Researcher: The target is a putative DNA-binding ribbon-helix-helix protein, with sequence: MCKLFINTDPDLWVSKTHSLRIDGMVTSVRMENAFWHVLAEIAQRDDMNLPQLLTRLYHESIDAGHDLGNFTSFLRVCALRYLQLQLTGDVPTDTRVPIASLDADRILSGQDSQPTPTAPANKSTH

The starting nanobody, numbered sequentially like the target, is: QVQLQESGGGLVQAGGSLRLSCAASGSTSDILTTGWYRQAPGKEREFVATIRFLGITNYADSVKGRFTISRDNAKNTVYLQMNSLKPEDTAVYYCAVVLVSSNAKRGEYDYWGQGTQVTVSS

Structure prediction before any mutation:
């Protein structure tokens, strides 16, 4: 069990800080490289760099009324959600397909109507 | 900064196999995606395969089932195993990487190798 997790590339859990300029203020985010890789993939997929994605998510979080004291946690959840949507097949794994080209309403509606709330069984081949 | 060195190209008969290598050096922990592209004379550069940092792979339809991209993290090397080669696979093959810190747009890459020639004779 532990070998699958312990033998992971150690650079993935090293934390790095990215600084943002948002509305004239400098904001710093410190997070593990594994999440930066996922967020960078999301950004590039929609023709953004990492600072541009972070700025957009910051503003969208404010517009939704979220508490920005948890912005790093929000980013980790975004990264996890992206991988979850790839697992369910709702977001194609082919990164040449932009996320912005997907029908978000159909994807979210399809997830609400799925017959089983459990993730597809990882030990089932049927 | 990342430097890329391709190797493994050459002349092979149709139906044969080659394995290309893309050895990376420098700041390799910042690599987000490694891709293989090819360019035949007089043609535009064409996507062949990618491998993402989580090991997820994608292939061009023209090579699916014949080519396999893989990665050895201990050697910082990405491979392209090319089986059942056809004359239309003849091209210069390039590896490329995009970094986490990149300003590159979708489908663009930060660093490219110099290329290795693959020639498939009929």
């Amino acid at each position: 069990m532990c070998k699958l997790f312990i033998n992971t590339d150690p650079d993935l859990w090293v934390s790095k800080t990215h600084s943002l300029r948002i509305d004239g203020m400098v904001t710093s985010v410190r997070m593990e490289n594994a999440f930066w890789h996922v967020l960078a993939e999301i950004a590039q997929r929609d023709d953004m760099n990492l600072p541009q994605l972070l700025t957009r998510l910051y503003h969208e979080s404010i517009d939704a009324g979220h508490d920005l004291g948890n912005f790093t946690s929000f980013l980790r959840v975004c990264a996890l959600r992206y991988l979850q949507l790839q697992l369910t097949g709702d977001v194609p794994t082919d990164t040449r397909v932009p996320i912005a080209s997907l029908d978000a309403d159909r994807i979210l509606s399809g997830q609400d109507s799925q017959p089983t709330p459990t993730a597809p069984a990882n030990k089932s081949t049927h | 900064q990342v430097q890329l060195q391709e190797s493994g190209g050459g002349l092979v008969q149709a139906g044969g196999s080659l394995r290309l290598s893309c050895a990376a050096s420098g700041s390799t922990s910042d690599i987000l995606t490694t891709g293989w592209y090819r360019q035949a004379p007089g043609k535009e550069r064409e996507f062949v395969a990618t491998i993402r940092f989580l090991g997820i792979t994608n292939y061009a339809d023209s090579v699916k089932g014949r080519f396999t991209i893989s990665r050895d993290n201990a050697k910082n090397t990405v491979y392209l195993q090319m089986n059942s080669l056809k004359p239309e696979d003849t091209a210069v093959y390039y590896c490329a990487v995009v970094l986490v810190s990149s300003n590159a747009k979708r489908g663009e890459y930060d660093y490219w190798g110099q290329g290795t020639q693959v020639t498939v004779s009929s």

Modeller: None of these binders has been made or tested; all structures and binding effects are predictions.

Researcher: Take Arg52→Glu with Phe53→Glu in the binder's CDR2. Arg52 forms a salt bridge with target Glu41 and hydrogen-bonds to Gln86 and the Thr93 backbone. Phe53 rests on target Leu12, His37 and Val38.

Modeller: Predicted affinity falls sharply, and no reliable binding arrangement emerges. One new carboxylate would face target Glu41 and the other a largely nonpolar patch, so either could be responsible.

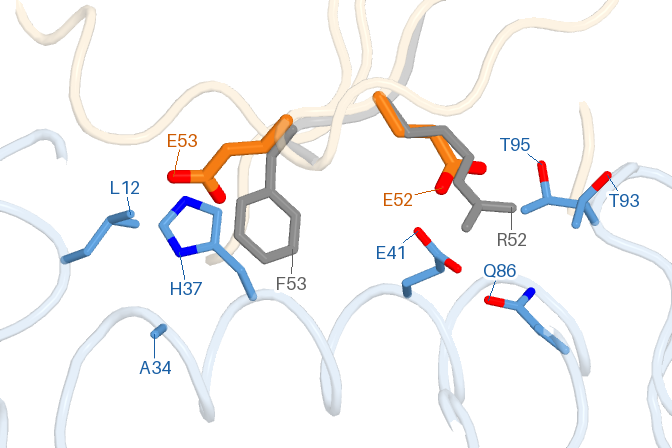
Arg52→Glu and Phe53→Glu overlaid on the earlier pose near target Glu41 and His37, with old side chains gray, new ones orange and target residues blue. Here and below, any dashes link polar atoms that lie close in one sampled model; some don't hold up in repeat predictions, and the text doesn't count them.

Researcher: What about Asn58→Tyr with Arg106→Pro? Asn58 touches target Asp94. Arg106, in CDR3, pairs with target Asp47, lies against Arg45, Arg96 and Pro98, and hydrogen-bonds backbone to backbone with Gln44.

Modeller: This ranks far lower, with no dependable pose. Proline lacks both arginine's charge and a backbone NH, which could dismantle that network, though the tyrosine may contribute.

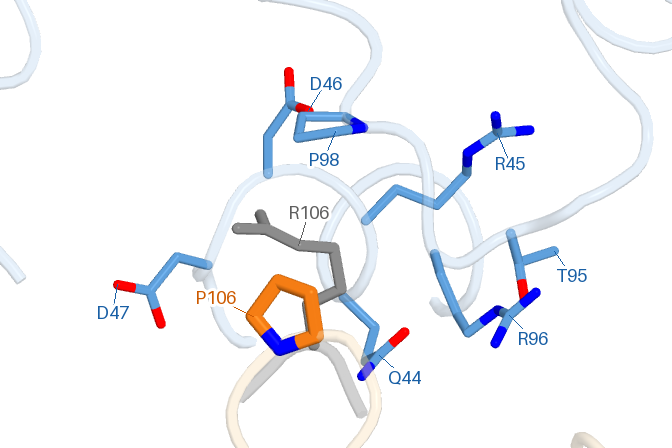
Arg106→Pro beside target Gln44, Arg45 and Asp47.

Researcher: And Arg106→Lys, at the same Asp47 salt bridge, with Ile56→Val, where isoleucine touches target Thr93?

Modeller: By the model, it is much less likely to bind, and its placement is uncertain. Lysine keeps the charge, so arginine's flat, hydrogen-bonding guanidinium group may matter, but the valine's effect can't be separated.

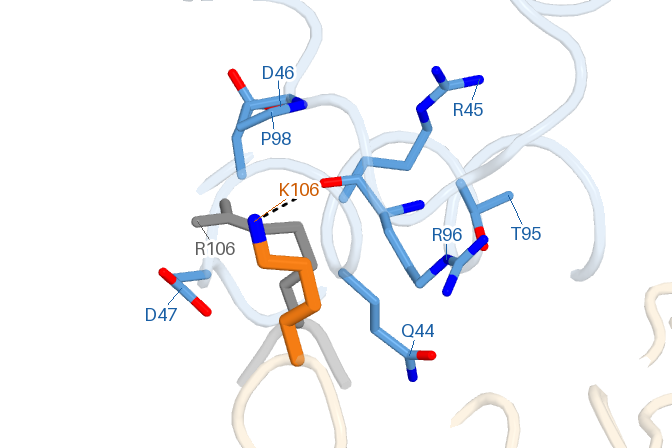
Arg106→Lys near target Asp47, Arg96 and Pro98.

Researcher: Consider Asn58→Ile, Val100→Ile and Ala104→Asn. Asn58 meets target Asp94, Val100 sits against the helix bearing Trp36, His37 and Ala40, and Ala104 grazes Gln44.

Modeller: Together they are predicted to diminish binding greatly. Ile58 still touches Asp94, Ile100 loses Trp36, and Asn104 finds no lasting partner. Binder Asp30 gains a salt bridge to target Lys16, while binder Lys105 loses its hydrogen bond to the Asp47 backbone. Isoleucine may fit the helix less well, though no swap is isolated.

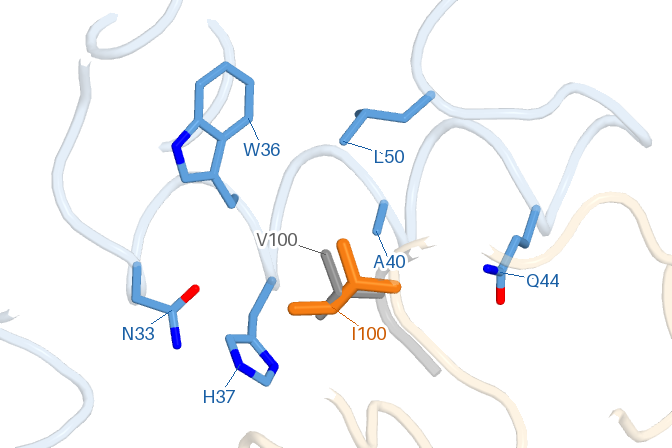
Val100→Ile beside target Trp36, His37 and Ala40.

Researcher: How do Ser29→Ala and Ile56→Leu fare? Ser29, in CDR1, touches target Asp11 and bonds through its backbone to His37. Ile56 contacts target Thr93.

Modeller: The ranking is essentially unchanged, so the starting design remains the parent sequence. Those contacts persist, and binder Phe53 also reaches target Ala34. The serine hydroxyl seems dispensable, as fits a bond made by the backbone.

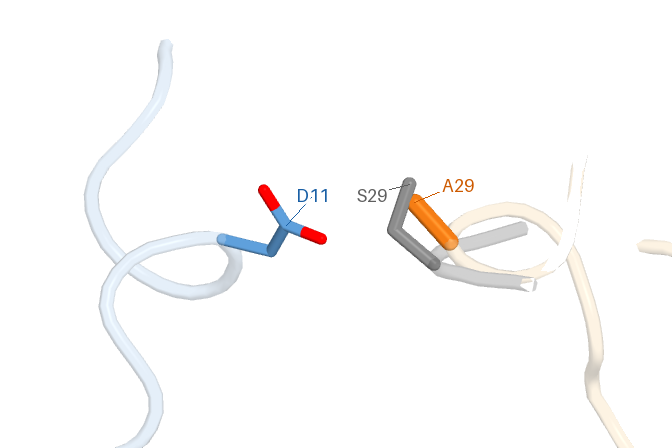
Ser29→Ala next to target Asp11.

Researcher: In CDR1, take Leu32→Ile and Thr33→Gln. Leu32 lies on target His37, Ala40 and Glu41, while Thr33 has no consistent partner.

Modeller: Predicted affinity rises, and both swaps enter the parent sequence. Ile32 covers the same residues and Gln33 hydrogen-bonds to target Thr95, although binder Lys105 loses its bond to the Asp47 backbone. Glutamine's longer reach is a plausible reason, but isoleucine may help too.

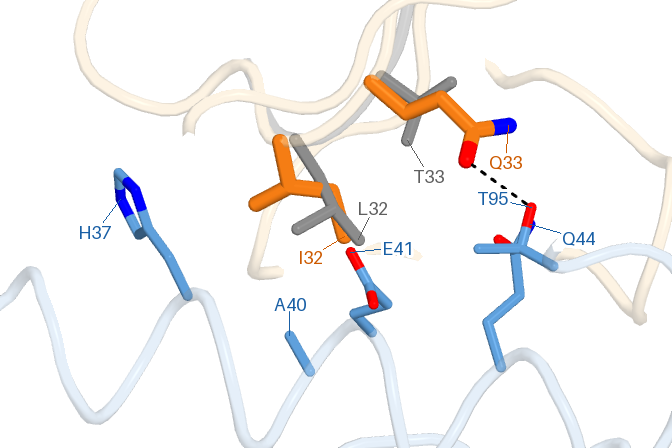
Leu32→Ile and Thr33→Gln with target His37, Ala40, Glu41 and Thr95.

Researcher: What happens with Phe53→Val and Ala104→Ser? Phe53 spans target Leu12, His37 and Val38, and Ala104 only brushes Gln44.

Modeller: The pair ranks higher and is carried forward. Val53 retains only His37, and Ser104 still hardly meets Gln44. The contacts don't explain the gain.

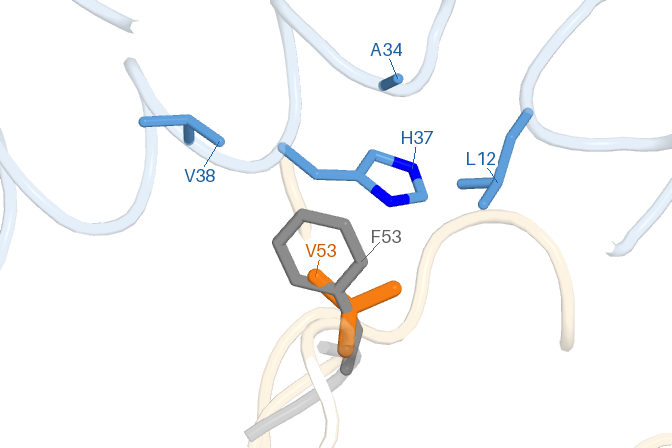
Phe53→Val near target Leu12, His37 and Val38.

Researcher: Now Ile56→Pro and Arg106→Tyr. In this parent sequence Ile56 skims target Gln86, and Arg106 keeps its network around Asp47.

Modeller: The model makes this far less likely to bind. Pro56 touches target Thr93. Tyr106 lies against Gln44, Arg45 and Pro98, without the salt bridge or hydrogen bonds. Binder Val53 shifts from His37 to Leu12, Leu54 gains Leu12 and Ala34, and Val98 leaves Gln44. Packing probably cannot replace arginine's polar bonds, though proline may also distort CDR2.

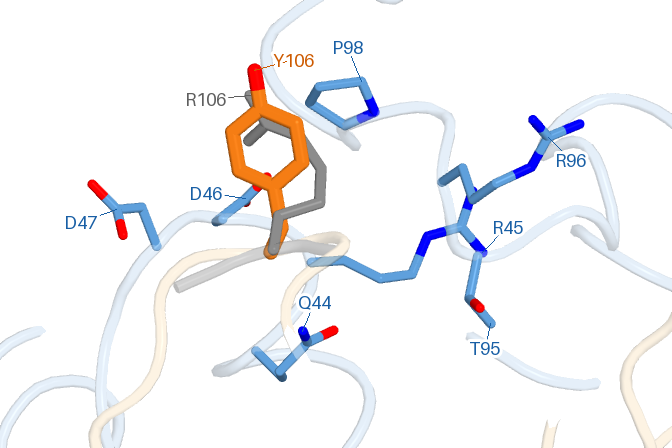
Arg106→Tyr among target Gln44, Arg45, Asp47 and Pro98.

Researcher: Suppose Arg106→Tyr comes with Leu54→Thr and Ser104→Ala. Arg106 pairs with target Asp47, Leu54 leans on Leu83, and Ser104 grazes Gln44.

Modeller: Predicted affinity drops steeply, leaving no trustworthy pose. Every variant lacking Arg106 has ranked far lower, which implicates its loss, although threonine also offers target Leu83 less nonpolar surface.

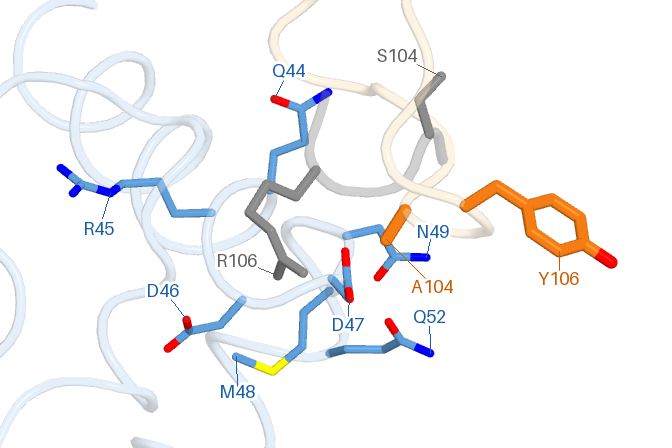
Arg106→Tyr and Ser104→Ala overlaid on the earlier pose near target Gln44, Asp47 and Asn49.

Researcher: What of Leu54→Ile and Asn103→His? Leu54 contacts target Leu83, and Asn103 hydrogen-bonds to target Asn49.

Modeller: That ranks lower. Ile54 still meets Leu83, and His103 both bonds to and presses against Asn49. With those partners preserved, the contacts offer no clear reason.

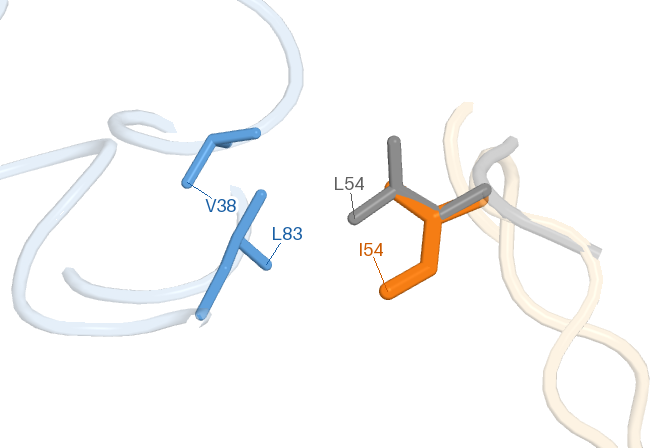
Leu54→Ile with target Val38 and Leu83.

Researcher: Take Val98→Ser and Glu108→Asp in CDR3. Val98 rests against target Gln44, and Glu108 hydrogen-bonds to it through the backbone.

Modeller: These swaps are predicted to diminish binding. Ser98 gains a hydrogen bond to Gln44 and Asp108 keeps the backbone one, but binder Arg106 loses its backbone pairing with Gln44. The new bond may not repay that loss and the missing valine packing.

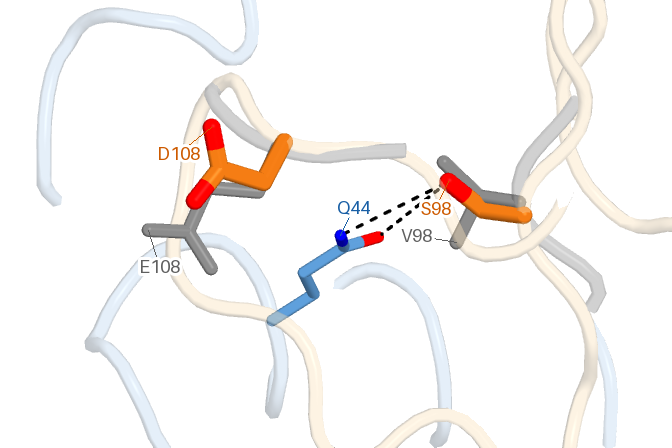
Val98→Ser and Glu108→Asp around target Gln44.

Researcher: And Ser29→Thr with Ser102→Arg? Ser29 touches target Asp11 and bonds to His37, while Ser102 lightly brushes Gln44 and Asn49.

Modeller: It ranks much lower. Thr29 keeps the backbone bond to His37 but leaves Asp11, and Arg102 has no stable partner. Threonine's branch or arginine's bulk might be awkward, but such small contact changes hardly account for the drop.

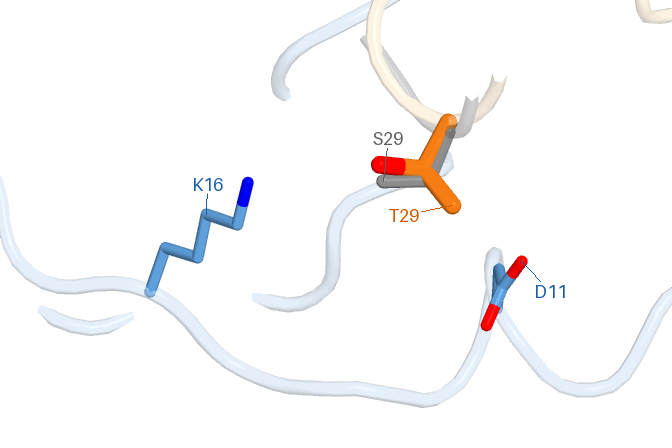
Ser29→Thr near target Asp11 and Lys16.

Researcher: Consider Arg52→Asn, Val53→Phe and Ser101→Tyr. Arg52 still bonds to target Glu41, Gln86 and Thr93, and sits near the positive Arg45. Val53 touches target His37, and Ser101 has no regular contact.

Modeller: The trio is predicted to boost binding and joins the parent sequence. Asn52 hydrogen-bonds to Glu41, Phe53 regains Leu12 and Val38, and Tyr101 rests on target His18. Binder Asn58 adds hydrogen bonds to the backbones of target Thr93 and Asp94. Relieved charge repulsion and broader packing could both contribute, and the salt bridge to Glu41 appears unnecessary.

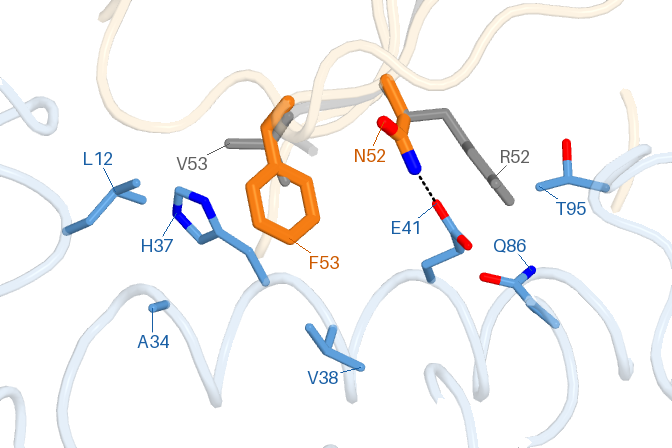
Arg52→Asn and Val53→Phe with target Leu12, His37, Val38 and Glu41.

Researcher: What about Ile32→Leu and Gln33→Thr, the starting residues? Ile32 covers target His37, Ala40 and Glu41, and Gln33 bonds to Thr95.

Modeller: Predicted affinity falls. Leu32 keeps the same partners, but the Thr95 bond disappears, as does one from binder Asn58 to target Thr93. Binder Asp30 gains target Lys16 and Tyr101 gains Leu50, evidently without compensating. This mirrors the sixth step and supports the Ile32 and Gln33 pair, perhaps through glutamine's bond.

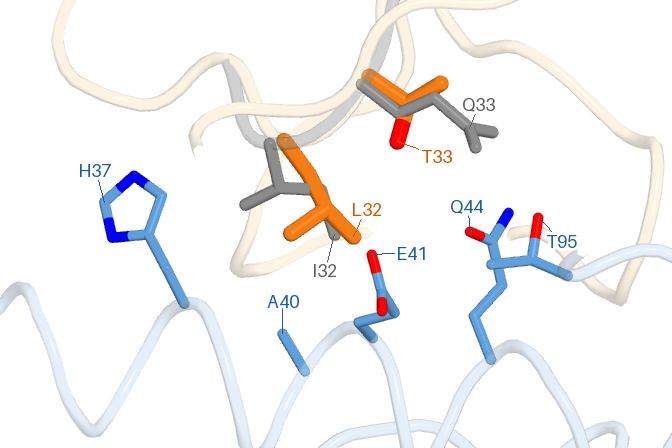
Ile32→Leu and Gln33→Thr beside target His37, Glu41 and Thr95.

Researcher: Take Ser29→Asp, Ile31→Leu and Phe53→Leu. Ser29 touches target Asp11, Ile31 skims His37, and Phe53 covers Leu12, His37 and Val38.

Modeller: This variant is much less likely to bind, by the model. Asp29 puts negative charge beside target Asp11, Leu31 still skims His37, and Leu53 keeps only His37. Binder Asp30 pairs with target Lys16. Repulsion from Asp11 is the likelier cause, since Val53 had similarly reduced contact in a variant that ranked higher.

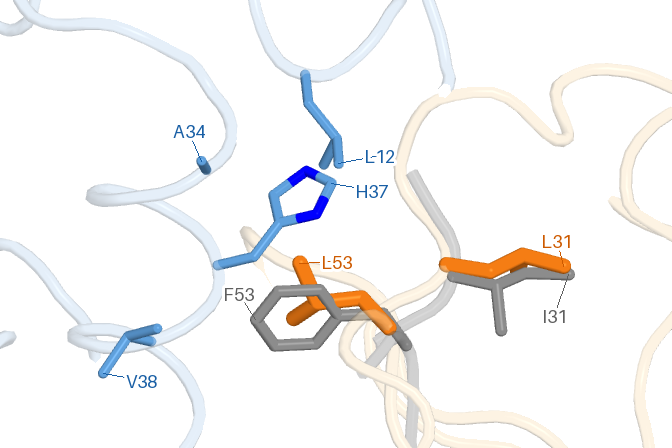
Phe53→Leu and Ile31→Leu near target Leu12, His37 and Val38.

Researcher: Which design is best overall?

Modeller: The parent sequence from the thirteenth step, carrying Leu32→Ile, Thr33→Gln, Arg52→Asn, Ser101→Tyr and Ala104→Ser. It ranks far higher than the start, with a confidently predicted interface: QVQLQESGGGLVQAGGSLRLSCAASGSTSDIIQTGWYRQAPGKEREFVATINFLGITNYADSVKGRFTISRDNAKNTVYLQMNSLKPEDTAVYYCAVVLVYSNSKRGEYDYWGQGTQVTVSS

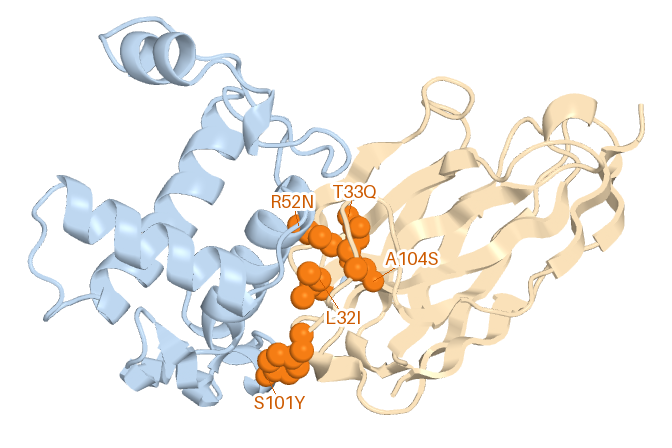
The final complex, with the target pale blue, the binder pale orange and side chains differing from the start as orange spheres.

Researcher: What does this target want from a binder?

Modeller: The predictions favor arginine at binder position 106, pairing with target Asp47 and bonding to the backbone at Gln44 and Arg45. They favor nonpolar Ile32, Val98 and Val100 along the target helix from Trp36 to Gln44, Phe or Val at 53 against His37, Leu54 against Leu83, and Tyr101 against His18. Neutral amides suit the polar sites: binder Gln33 for target Thr95, Asn52 for Glu41, Asn58 for Thr93 and Asp94, and Asn103 for Asn49. Position 29 appears to suit a small, uncharged Ser or Ala.

They argue against replacing Arg106, even with lysine, placing acidic residues near target Asp11 or Glu41, and disturbing the backbone pairing with Gln44. Every step combines swaps, so these preferences for individual residues remain inferences.